The target is a polyketide cyclase/dehydrase and lipid transport protein from Amycolatopsis, possibly only one domain of it. The binder is a small helical protein of 84 residues.

Target sequence: MTEQQLPVLDEHRIVVHADAETTWRAVNQVAEHFSGRLATAYAWAVRCADWKATGPRPLAEGSTVPGFRVAVAERPHRLVLAGRHLFSEYRLTFRLESVSEEQTVVRAESRARFPGVAGAGYRLLVVGSGGHVFGMRRLLGTIARLANG

Starting design: NDFDDLDEAYYYPYPYGNAIYFVANLEKYRSNENGELSEEFAEELKEKVEEEGYEVTEEELEEAFELLLEAREDFMEALEEILQ

Here is the predicted structure of the unmutated complex.
Amino acid sequence: MTEQQLPVLDEHRIVVHADAETTWRAVNQVAEHFSGRLATAYAWAVRCADWKATGPRPLAEGSTVPGFRVAVAERPHRLVLAGRHLFSEYRLTFRLESVSEEQTVVRAESRARFPGVAGAGYRLLVVGSGGHVFGMRRLLGTIARLANG
Amino acid sequence: NDFDDLDEAYYYPYPYGNAIYFVANLEKYRSNENGELSEEFAEELKEKVEEEGYEVTEEELEEAFELLLEAREDFMEALEEILQ
């Protein structure tokens, strides 16, 4: 699949005290929890292309969660979630790097564009306010808690 | 409802982890109960768009604001159905 190039928005990372396979399972668990009723309602309301959870679990290429479709699932190193809605086109990439048998670094890279005046407004409301950074840090913290057990 | 509480307390994912910020910040800029564009939001949005090198008309600002409000209203309706 030819990957559409989107501007980098930011990147966040965390050290997980588990091996890459355990960490991979935690990443998948968190991504599958995107499937809550709140997440689904929001995805529907902003007209996400993929607003419903469908497809195989564990996540594989073509699986969806509210707001995302899995573009790449290279266990245990790389998971790429892609999506678009009324105000944004975006990719969330998790990269897992084994540091040792008991440590894995997880990097979450966000790429996005916010087309038009409405996109700029959306970006101001959710990125400019600090909401995106808070959400990404919380997400990585949850991955670490699940993996560390 | 344990499931919904767990989602909110447990994870705050992009892009839908931003739903709380989207709603809260859009309420900040709401001008009145009729949903008219606030001067504060209009100025901030104009400045942001102009920083990107574009010129924007007042009509374009209003249209963008209406789209944002419509999405918010749809989200609030969906939430009410969930909470029934």
């Amino acid at each position: 699949m030819t990957e559409q190039q989107l501007p980098v928005l930011d990147e966040h990372r965390i050290v997980v005290h588990a091996d890459a396979e355990t960490t991979w399972r935690a990443v998948n668990q968190v991504a599958e929890h995107f499937s809550g009723r709140l997440a689904t309602a929001y995805a529907w309301a902003v007209r996400c292309a993929d607003w419903k959870a469908t497809g195989p679990r564990p996540l594989a290429e073509g699986s969806t969660v509210p707001g995302f479709r899995v573009a790449v699932a290279e266990r245990p190193h790389r998971l790429v979630l892609a999506g678009r809605h009324l105000f944004s086109e975006y990719r969330l990439t998790f990269r897992l790097e084994s540091v040792s048998e008991e440590q894995t670094v997880v990097r979450a890279e966000s790429r996005a564009r916010f087309p038009g005046v409405a996109g700029a407004g959306y970006r101001l409301l959710v990125v400019g306010s600090g909401g995106h950074v808070f959400g990404m840090r919380r997400l990585l913290g949850t991955i670490a808690r699940l993996a560390n057990g | 409802n344990d499931f919904d509480d767990l989602d909110e307390a447990y994870y705050y994912p992009y892009p839908y982890g931003n739903a709380i910020y989207f709603v809260a910040n859009l309420e900040k800029y709401r001008s009145n109960e009729n949903g008219e564009l606030s001067e504060e939001f209009a100025e901030e949005l104009k400045e942001k768009v102009e920083e990107e090198g574009y010129e924007v008309t007042e009509e374009e600002l209003e249209e963008a604001f209406e789209l944002l409000l419509e999405a918010r209203e749809d989200f609030m309706e969906a939430l009410e159905e969930i909470l029934q």

In the predicted complex, three of the binder's helices share the work. Helix 2 brings a run of aromatic residues: Tyr14 and Tyr16 lie near the target's Phe34, Phe68 and Tyr90, while Phe22, Leu26 and Tyr29 gather around its Leu125. Helix 3 places Phe41, Leu45 and Val49 along the target helix that carries Val117, Ala120 and Leu124. Helix 4 adds Leu68 against Phe87 and Tyr122, Phe75 against Leu38 and Tyr42, and Asp74 in a salt bridge with Arg47. The surface being covered is mostly nonpolar, with a few polar groups at its edges.

Every effect reported here rests on how a structure prediction model rates the interface; nothing has been measured. The starting design is the first baseline, and each step edits the best design so far.

## Step 1: Phe41Gln/Leu68Phe

On helix 3, Phe41 packs against the target's Gly121, Leu124 and Leu125. On helix 4, Leu68 sits among Phe87, Gly121, Tyr122 and Leu125. The edit makes the first polar and the second aromatic.

In simulations of the complex, the Phe41Gln/Leu68Phe variant is predicted to bind less favorably than the baseline, which stays in place. Phe68 keeps its predecessor's contacts and adds Ala118, but Gln41 finds no steady partner, and nearby Leu45 loses Val117 and Ala120. A polar side chain is probably a poor stand-in for a ring beside two leucines, though the pair doesn't isolate that effect.

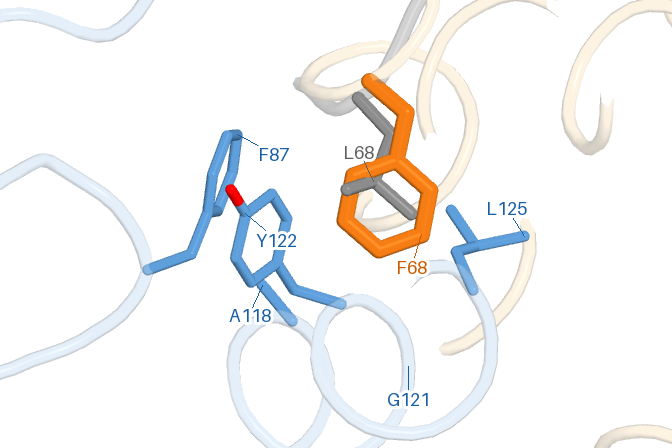
Close-up of Leu68Phe, with the old side chain in gray, the new one in orange, and the target's Phe87, Ala118, Gly121, Tyr122 and Leu125 in blue. In every panel, a dashed line is a polar contact in that particular model; the text counts only contacts that most of the models share.

## Step 2: Leu26Ile/Glu60Gln

Leu26, on helix 2, rests on the target's Leu125. Glu60, at the start of helix 4, only grazes Val117. One edit reshapes a nonpolar side chain; the other removes a negative charge.

Scored as a predicted complex, the Leu26Ile/Glu60Gln variant earns the verdict inconsequential, and the baseline is kept. Ile26 still packs on Leu125, and Gln60 still grazes Val117. Leucine and isoleucine are equal in size and equally nonpolar, which likely explains the small effect at position 26.

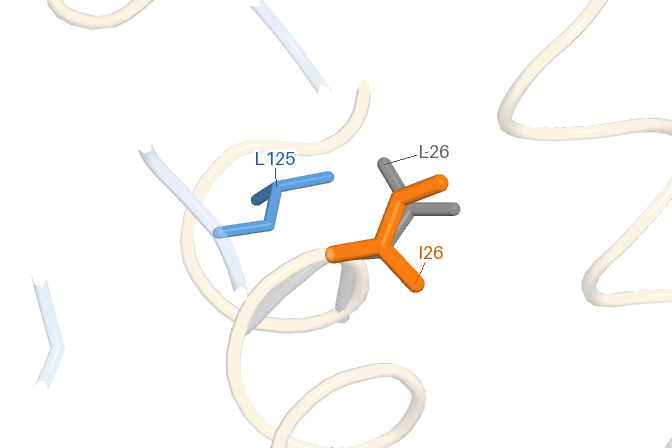
Close-up of Leu26Ile beside the target's Leu125.

## Step 3: Tyr12Val/Leu67Lys

Tyr12 lies in the loop leading into helix 2 and has no steady contact with the target. Leu67, on helix 4, packs on the target's Phe87.

In the Tyr12Val/Leu67Lys variant, the binder's predicted hold on the target is essentially unchanged, so the baseline doesn't move. Val12 now packs on Phe34, while Lys67 merely brushes Phe87 and Ala118. A modest nonpolar gain at one site may be offsetting a modest loss at the other.

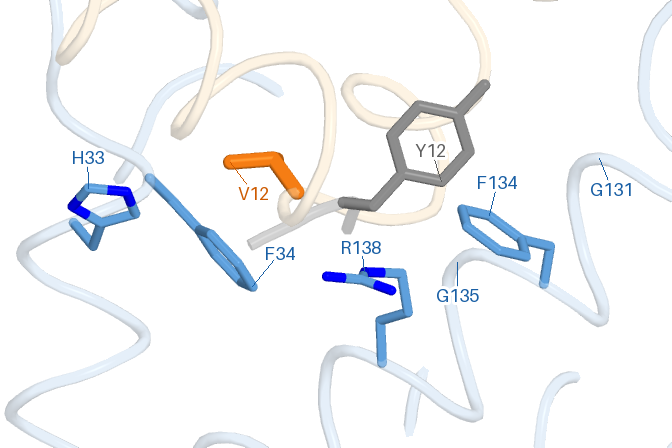
Close-up of Tyr12Val, with the target's His33, Phe34, Gly131, Phe134, Gly135 and Arg138.

## Step 4: Asn18Ser/Ala42Val

Asn18, on helix 2, packs on the target's Val126 and His132, and its side chain hydrogen-bonds to the backbone of His132. Ala42, on helix 3, has no steady contact.

The simulated complex of the Asn18Ser/Ala42Val variant is predicted to be less favorable than the baseline, and the edit is dropped. Ser18 loses the hydrogen bond and only skims Tyr42 and Val126. Val42 touches nothing, just as Ala42 did. Serine is shorter than asparagine and probably can't reach as far, which makes position 18 the likelier source of the loss, though not a proven one.

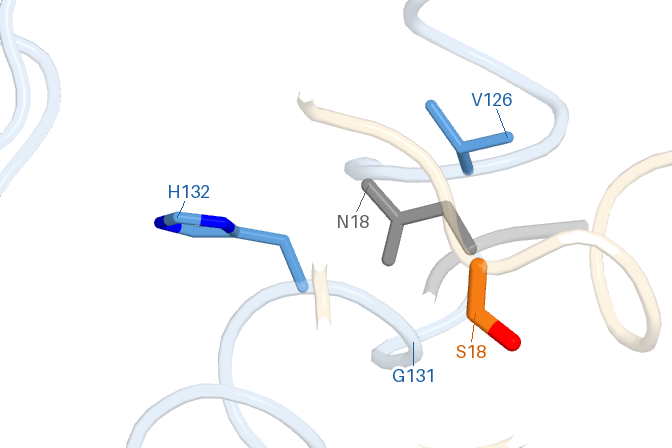
Close-up of Asn18Ser, with the target's Val126, Gly131 and His132.

## Step 5: Glu60Arg/Leu61Phe

These neighbors at the start of helix 4 each make only slight contact with the target's Val117. The edit reverses the charge at 60 and puts a ring at 61.

Scored against the baseline, the Glu60Arg/Leu61Phe variant is predicted to be detrimental, and it goes no further. Arg60 and Phe61 touch Val117 as lightly as before. Elsewhere, Pro13 loses Phe34 and Leu45 loses Val117, while Tyr16 gains Phe114 and Val49 gains Ala120. These mixed changes don't explain the result.

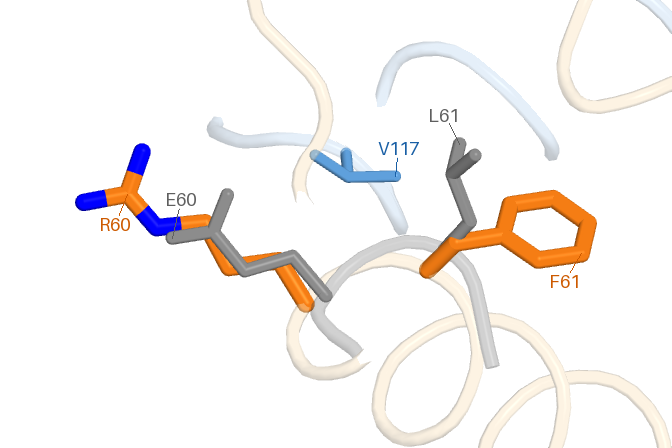
Close-up of Glu60Arg and Leu61Phe near the target's Val117.

## Step 6: Tyr16Phe/Arg30Met

Tyr16, on helix 2, packs on the target's Phe34, Ala39, Pro66 and Phe68, and its side chain hydrogen-bonds to the backbone of Pro66. Arg30, in the loop after that helix, has no steady contact.

In the Tyr16Phe/Arg30Met variant, the binder's hold is predicted to be about as strong as before, and the baseline remains. Phe16 lacks the hydroxyl, so the hydrogen bond disappears, and the ring now packs on Leu38 instead. Met30 still touches nothing. A new nonpolar contact may be making up for the lost ones.

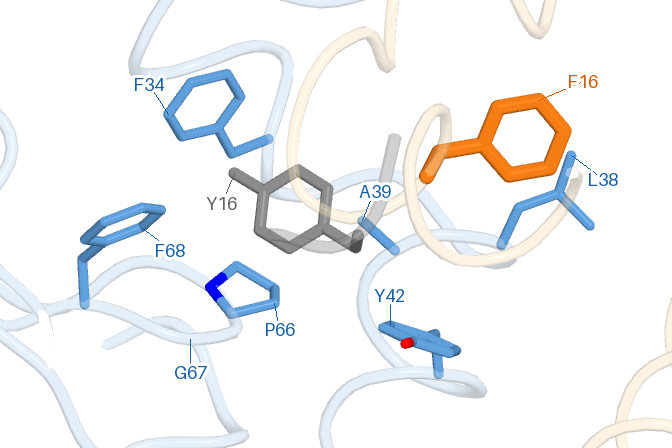
Close-up of Tyr16Phe, with the target's Phe34, Leu38, Ala39, Tyr42, Pro66, Gly67 and Phe68.

## Step 7: Ala19Tyr/Asp74Phe

Ala19, on helix 2, packs on the target's Tyr42. Asp74, on helix 4, packs on Trp44 and Ala45 and forms the salt bridge with Arg47.

In simulations, the Ala19Tyr/Asp74Phe variant is expected to bind less favorably than the baseline, which holds its place. Tyr19 stays on Tyr42, adds Val46, and its backbone hydrogen-bonds to Tyr42. Phe74 packs on Ala45 and Arg47 but can't form a salt bridge. Both new side chains are much bulkier than the old, so crowding is one possible cause; the contacts don't say which edit costs more.

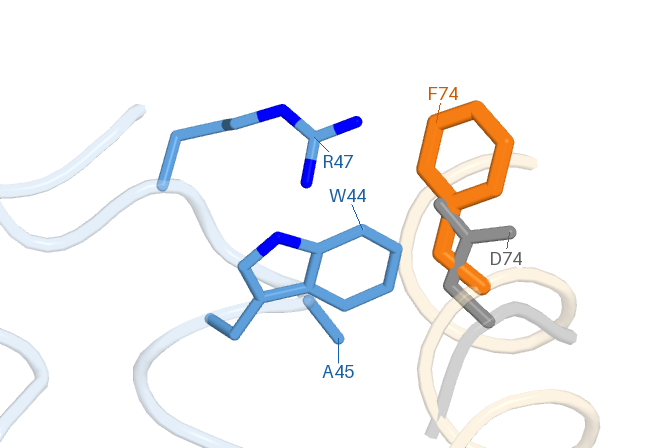
Close-up of Asp74Phe, with the target's Trp44, Ala45 and Arg47.

## Step 8: Glu60Arg/Leu68Lys

Glu60 again makes only its light contact with Val117. Leu68 is the helix 4 residue packed among Phe87, Gly121, Tyr122 and Leu125. Both edits introduce a positive charge.

Scored as a complex, the Glu60Arg/Leu68Lys variant is predicted to be severely detrimental, a large drop, and the baseline stands. The model can't place either new side chain against the target with confidence, so there are no contacts to read. The likely reason is that Lys68 brings a charge into a nonpolar pocket, though Arg60 came with it.

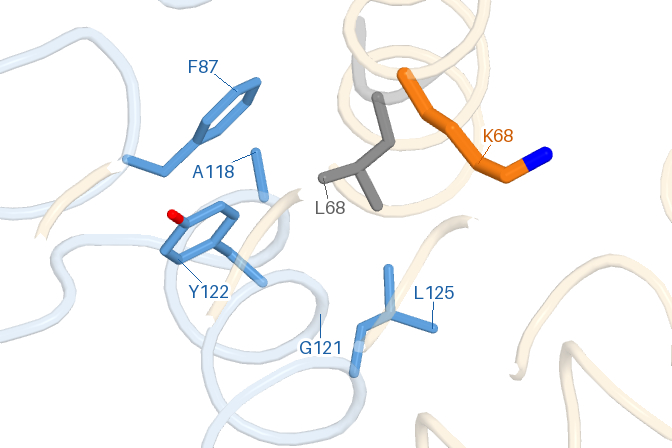
Close-up of Leu68Lys, the variant laid onto the earlier design's pose, with the target's Phe87, Ala118, Gly121, Tyr122 and Leu125.

## Step 9: Tyr12Asn/Pro15Met

Tyr12 has no steady contact in the baseline. Pro15, near the start of helix 2, packs on the target's Phe68 and Tyr90.

In the Tyr12Asn/Pro15Met variant, the binder's hold on the target is predicted to be stronger, and this design becomes the new baseline. Asn12 packs on Phe34, and its side chain hydrogen-bonds to the backbone of Pro66. Met15 leaves Pro15's partners for Ala39, Tyr42, Ala43, Cys48 and Gly67. Tyr14 also gains Phe68 and Leu92. A long nonpolar side chain and a new polar contact plausibly both help, but they can't be separated here.

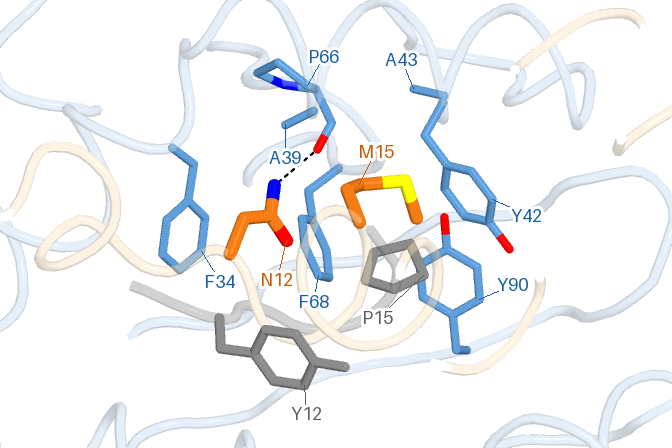
Close-up of Tyr12Asn and Pro15Met, the old binder laid onto the new pose, with the target's Phe34, Ala39, Tyr42, Ala43, Pro66, Phe68 and Tyr90.

## Step 10: Pro13Ser/Val49Leu

In the new baseline, Pro13 packs on the target's Phe34, Gly135, Met136 and Leu139. Val49, on helix 3, packs on Val117.

The Pro13Ser/Val49Leu variant is predicted, from its simulated complex, to bind less favorably than the baseline, which is retained. Ser13 keeps only Phe34, and neighboring Asn12 loses both Phe34 and its hydrogen bond to Pro66. Leu49 gains Ala120. Serine is smaller and more polar than proline, so it probably covers this nonpolar patch less well.

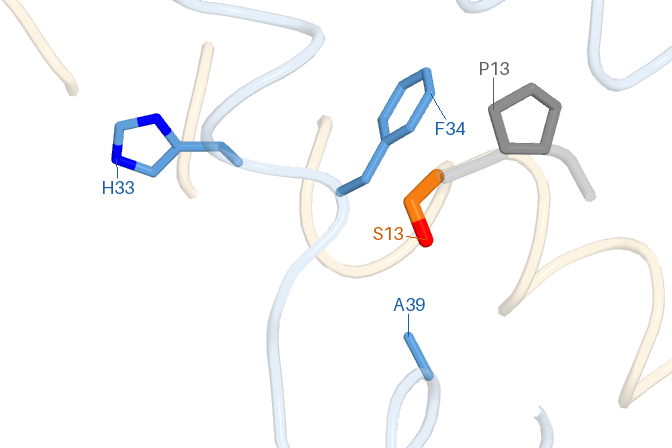
Close-up of Pro13Ser, the old binder laid onto the new pose, with the target's His33, Phe34 and Ala39.

## Step 11: Lys48Met/Leu68Phe

Lys48, on helix 3, has no steady contact in this baseline. Leu68 keeps its place among Phe87, Gly121, Tyr122 and Leu125, and phenylalanine is tried there again with a different partner.

Scored once more, the Lys48Met/Leu68Phe variant is predicted to be detrimental, and the edit isn't carried forward. Met48 packs on Ala120, Arg123 and Leu124, and Phe68 again adds Ala118. Leu26, however, loses Leu125. More contacts don't bring a better prediction here; the larger ring may fit this site poorly.

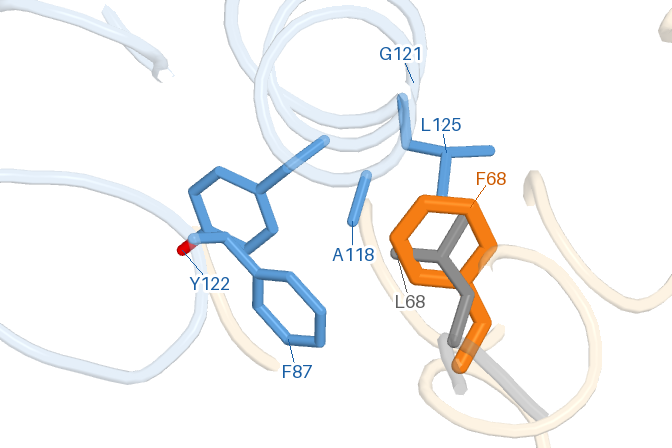
Close-up of Leu68Phe, with the target's Phe87, Ala118, Gly121, Tyr122 and Leu125.

## Step 12: Asn12Leu/Asn18Leu

Asn12 packs on Phe34 and hydrogen-bonds to the backbone of Pro66. Asn18 packs on the target's Tyr42 and Val126 and hydrogen-bonds to Tyr122. Both become leucine.

In the Asn12Leu/Asn18Leu variant, the binder's hold is predicted to be weaker, and the baseline is unchanged. Leu12 barely meets His33 and Phe34, and Leu18 keeps only Val126. Leucine's side chain can't hydrogen-bond, so both polar links are gone, which is the probable cause.

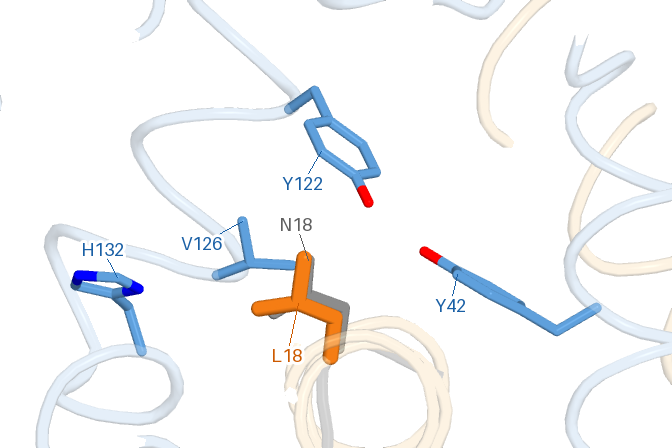
Close-up of Asn18Leu, with the target's Tyr42, Tyr122, Val126 and His132.

## Step 13: Phe3Leu/Phe41Ile

Phe3, on helix 1, packs on the target's Leu146. Phe41, on helix 3, packs on Leu124 and Leu125. Both rings give way to smaller nonpolar side chains.

In simulations, the Phe3Leu/Phe41Ile variant is predicted to bind less favorably than the baseline, so the two phenylalanines stay. Neither Leu3 nor Ile41 keeps a steady contact, and Leu45 loses Ala120. The smaller side chains probably fail to fill the space the rings occupied.

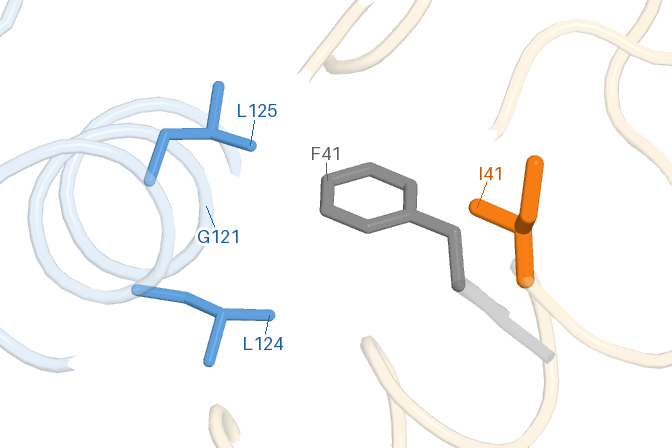
Close-up of Phe41Ile, with the target's Gly121, Leu124 and Leu125.

## Step 14: Asn25Gln/Leu67Glu

Asn25, on helix 2, packs on the target's Leu125 and hydrogen-bonds to its backbone. Leu67, on helix 4, touches Phe87 and Ala118 only lightly.

Scored against the baseline, the Asn25Gln/Leu67Glu variant is predicted to be beneficial, and it becomes the new baseline. Gln25 gives up the hydrogen bond but packs on both Leu125 and Ser129, and Glu67 packs on Ala118. Farther away, Glu8 gains a hydrogen bond to the backbone of Ala39. Glutamine's extra length may help it reach Ser129, but the pair leaves the credit undivided.

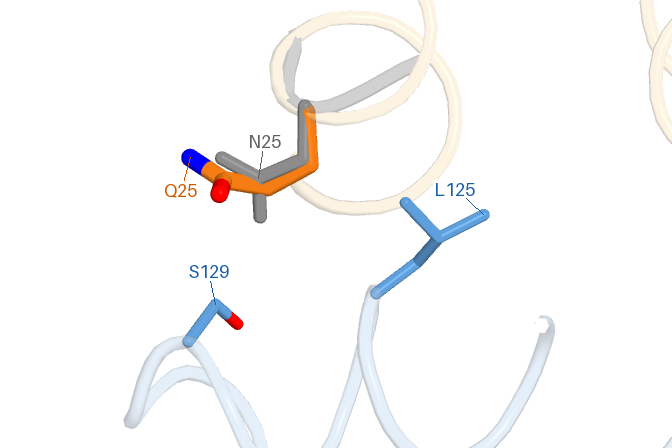
Close-up of Asn25Gln, with the target's Leu125 and Ser129.

## Step 15: Asp74Ala/Ala78Leu

Asp74 packs on Ala45 and holds its salt bridge with Arg47. Ala78, one turn along helix 4, packs on the target's Trp44.

In the Asp74Ala/Ala78Leu variant, the binder's predicted hold is much the same, and the baseline is kept. Ala74 still packs on Ala45 but loses the salt bridge, while Leu78 keeps Trp44 and adds Ala41. The extra nonpolar contact may be paying for the lost charge pair.

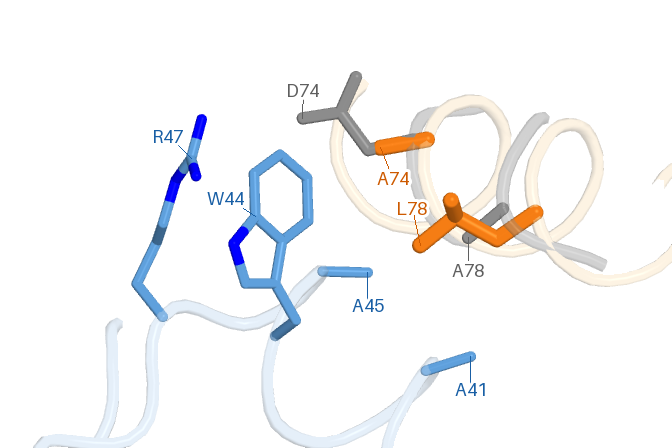
Close-up of Asp74Ala and Ala78Leu, with the target's Ala41, Trp44, Ala45 and Arg47.

## Step 16: Pro13Ser/Tyr21Phe

Pro13 packs on the target's Gly135, Met136 and Leu139. Tyr21, on helix 2, packs on Gly131.

The simulated Pro13Ser/Tyr21Phe complex is predicted to be less favorable than the baseline, and the edit is set aside. Ser13 swaps its nonpolar contacts for a hydrogen bond to Arg138, while Phe21 stays on Gly131. The whole pose shifts, and Glu8 loses Gly36 and Ala39. As in step 10, serine probably covers the nonpolar patch less well than proline.

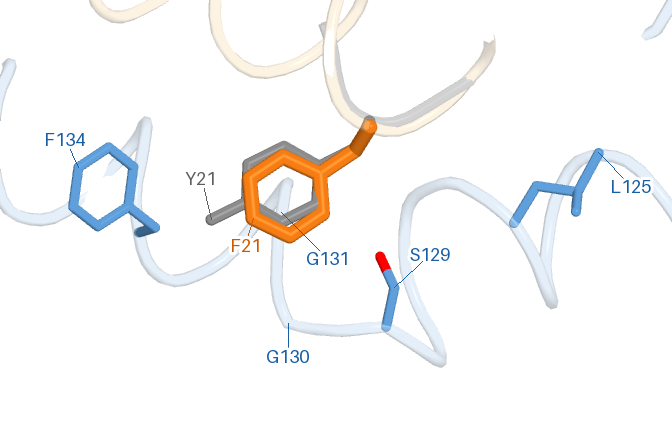
Close-up of Tyr21Phe, with the target's Leu125, Ser129, Gly130, Gly131 and Phe134.

## The best design and what this target wants

The best design is the baseline set in step 14. It carries Tyr12Asn, Pro15Met, Asn25Gln and Leu67Glu, and is predicted to bind far better than the starting design.

Final design: NDFDDLDEAYYNPYMYGNAIYFVAQLEKYRSNENGELSEEFAEELKEKVEEEGYEVTEEELEEAFEELLEAREDFMEALEEILQ

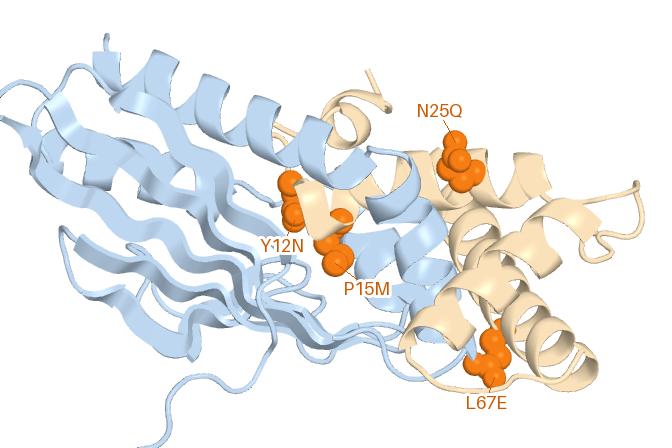
The whole final complex, with the target in pale blue, the binder in pale orange, and the side chains that differ from the start as orange spheres.

The predictions favor a binder that keeps its nonpolar core and places polar groups selectively around it. Position 68 suits leucine: phenylalanine does worse with two different partners, and lysine accompanies the largest drop. Position 41 seems to need its aromatic ring, since both glutamine and isoleucine lose their contacts in weaker variants. Proline is favored at 13, where serine falls short twice.

Asparagine looks best at 18, with serine and leucine both in weaker variants. At 12 it is part of a gain, while valine changes little and leucine appears in a loss. Methionine at 15, glutamine at 25 and glutamate at 67 belong to improved designs, but each arrived with a partner, so their separate worth is unknown.

Some sites are forgiving. Isoleucine at 26 and phenylalanine at 16 cost little, and so does alanine at 74 when leucine joins it at 78. The things to avoid are a charge at 68, small or polar replacements for Phe41 and, more tentatively, arginine at 60 and bulky rings at 19 and 74. Added contacts alone are no guarantee of a better prediction, as Phe68 shows.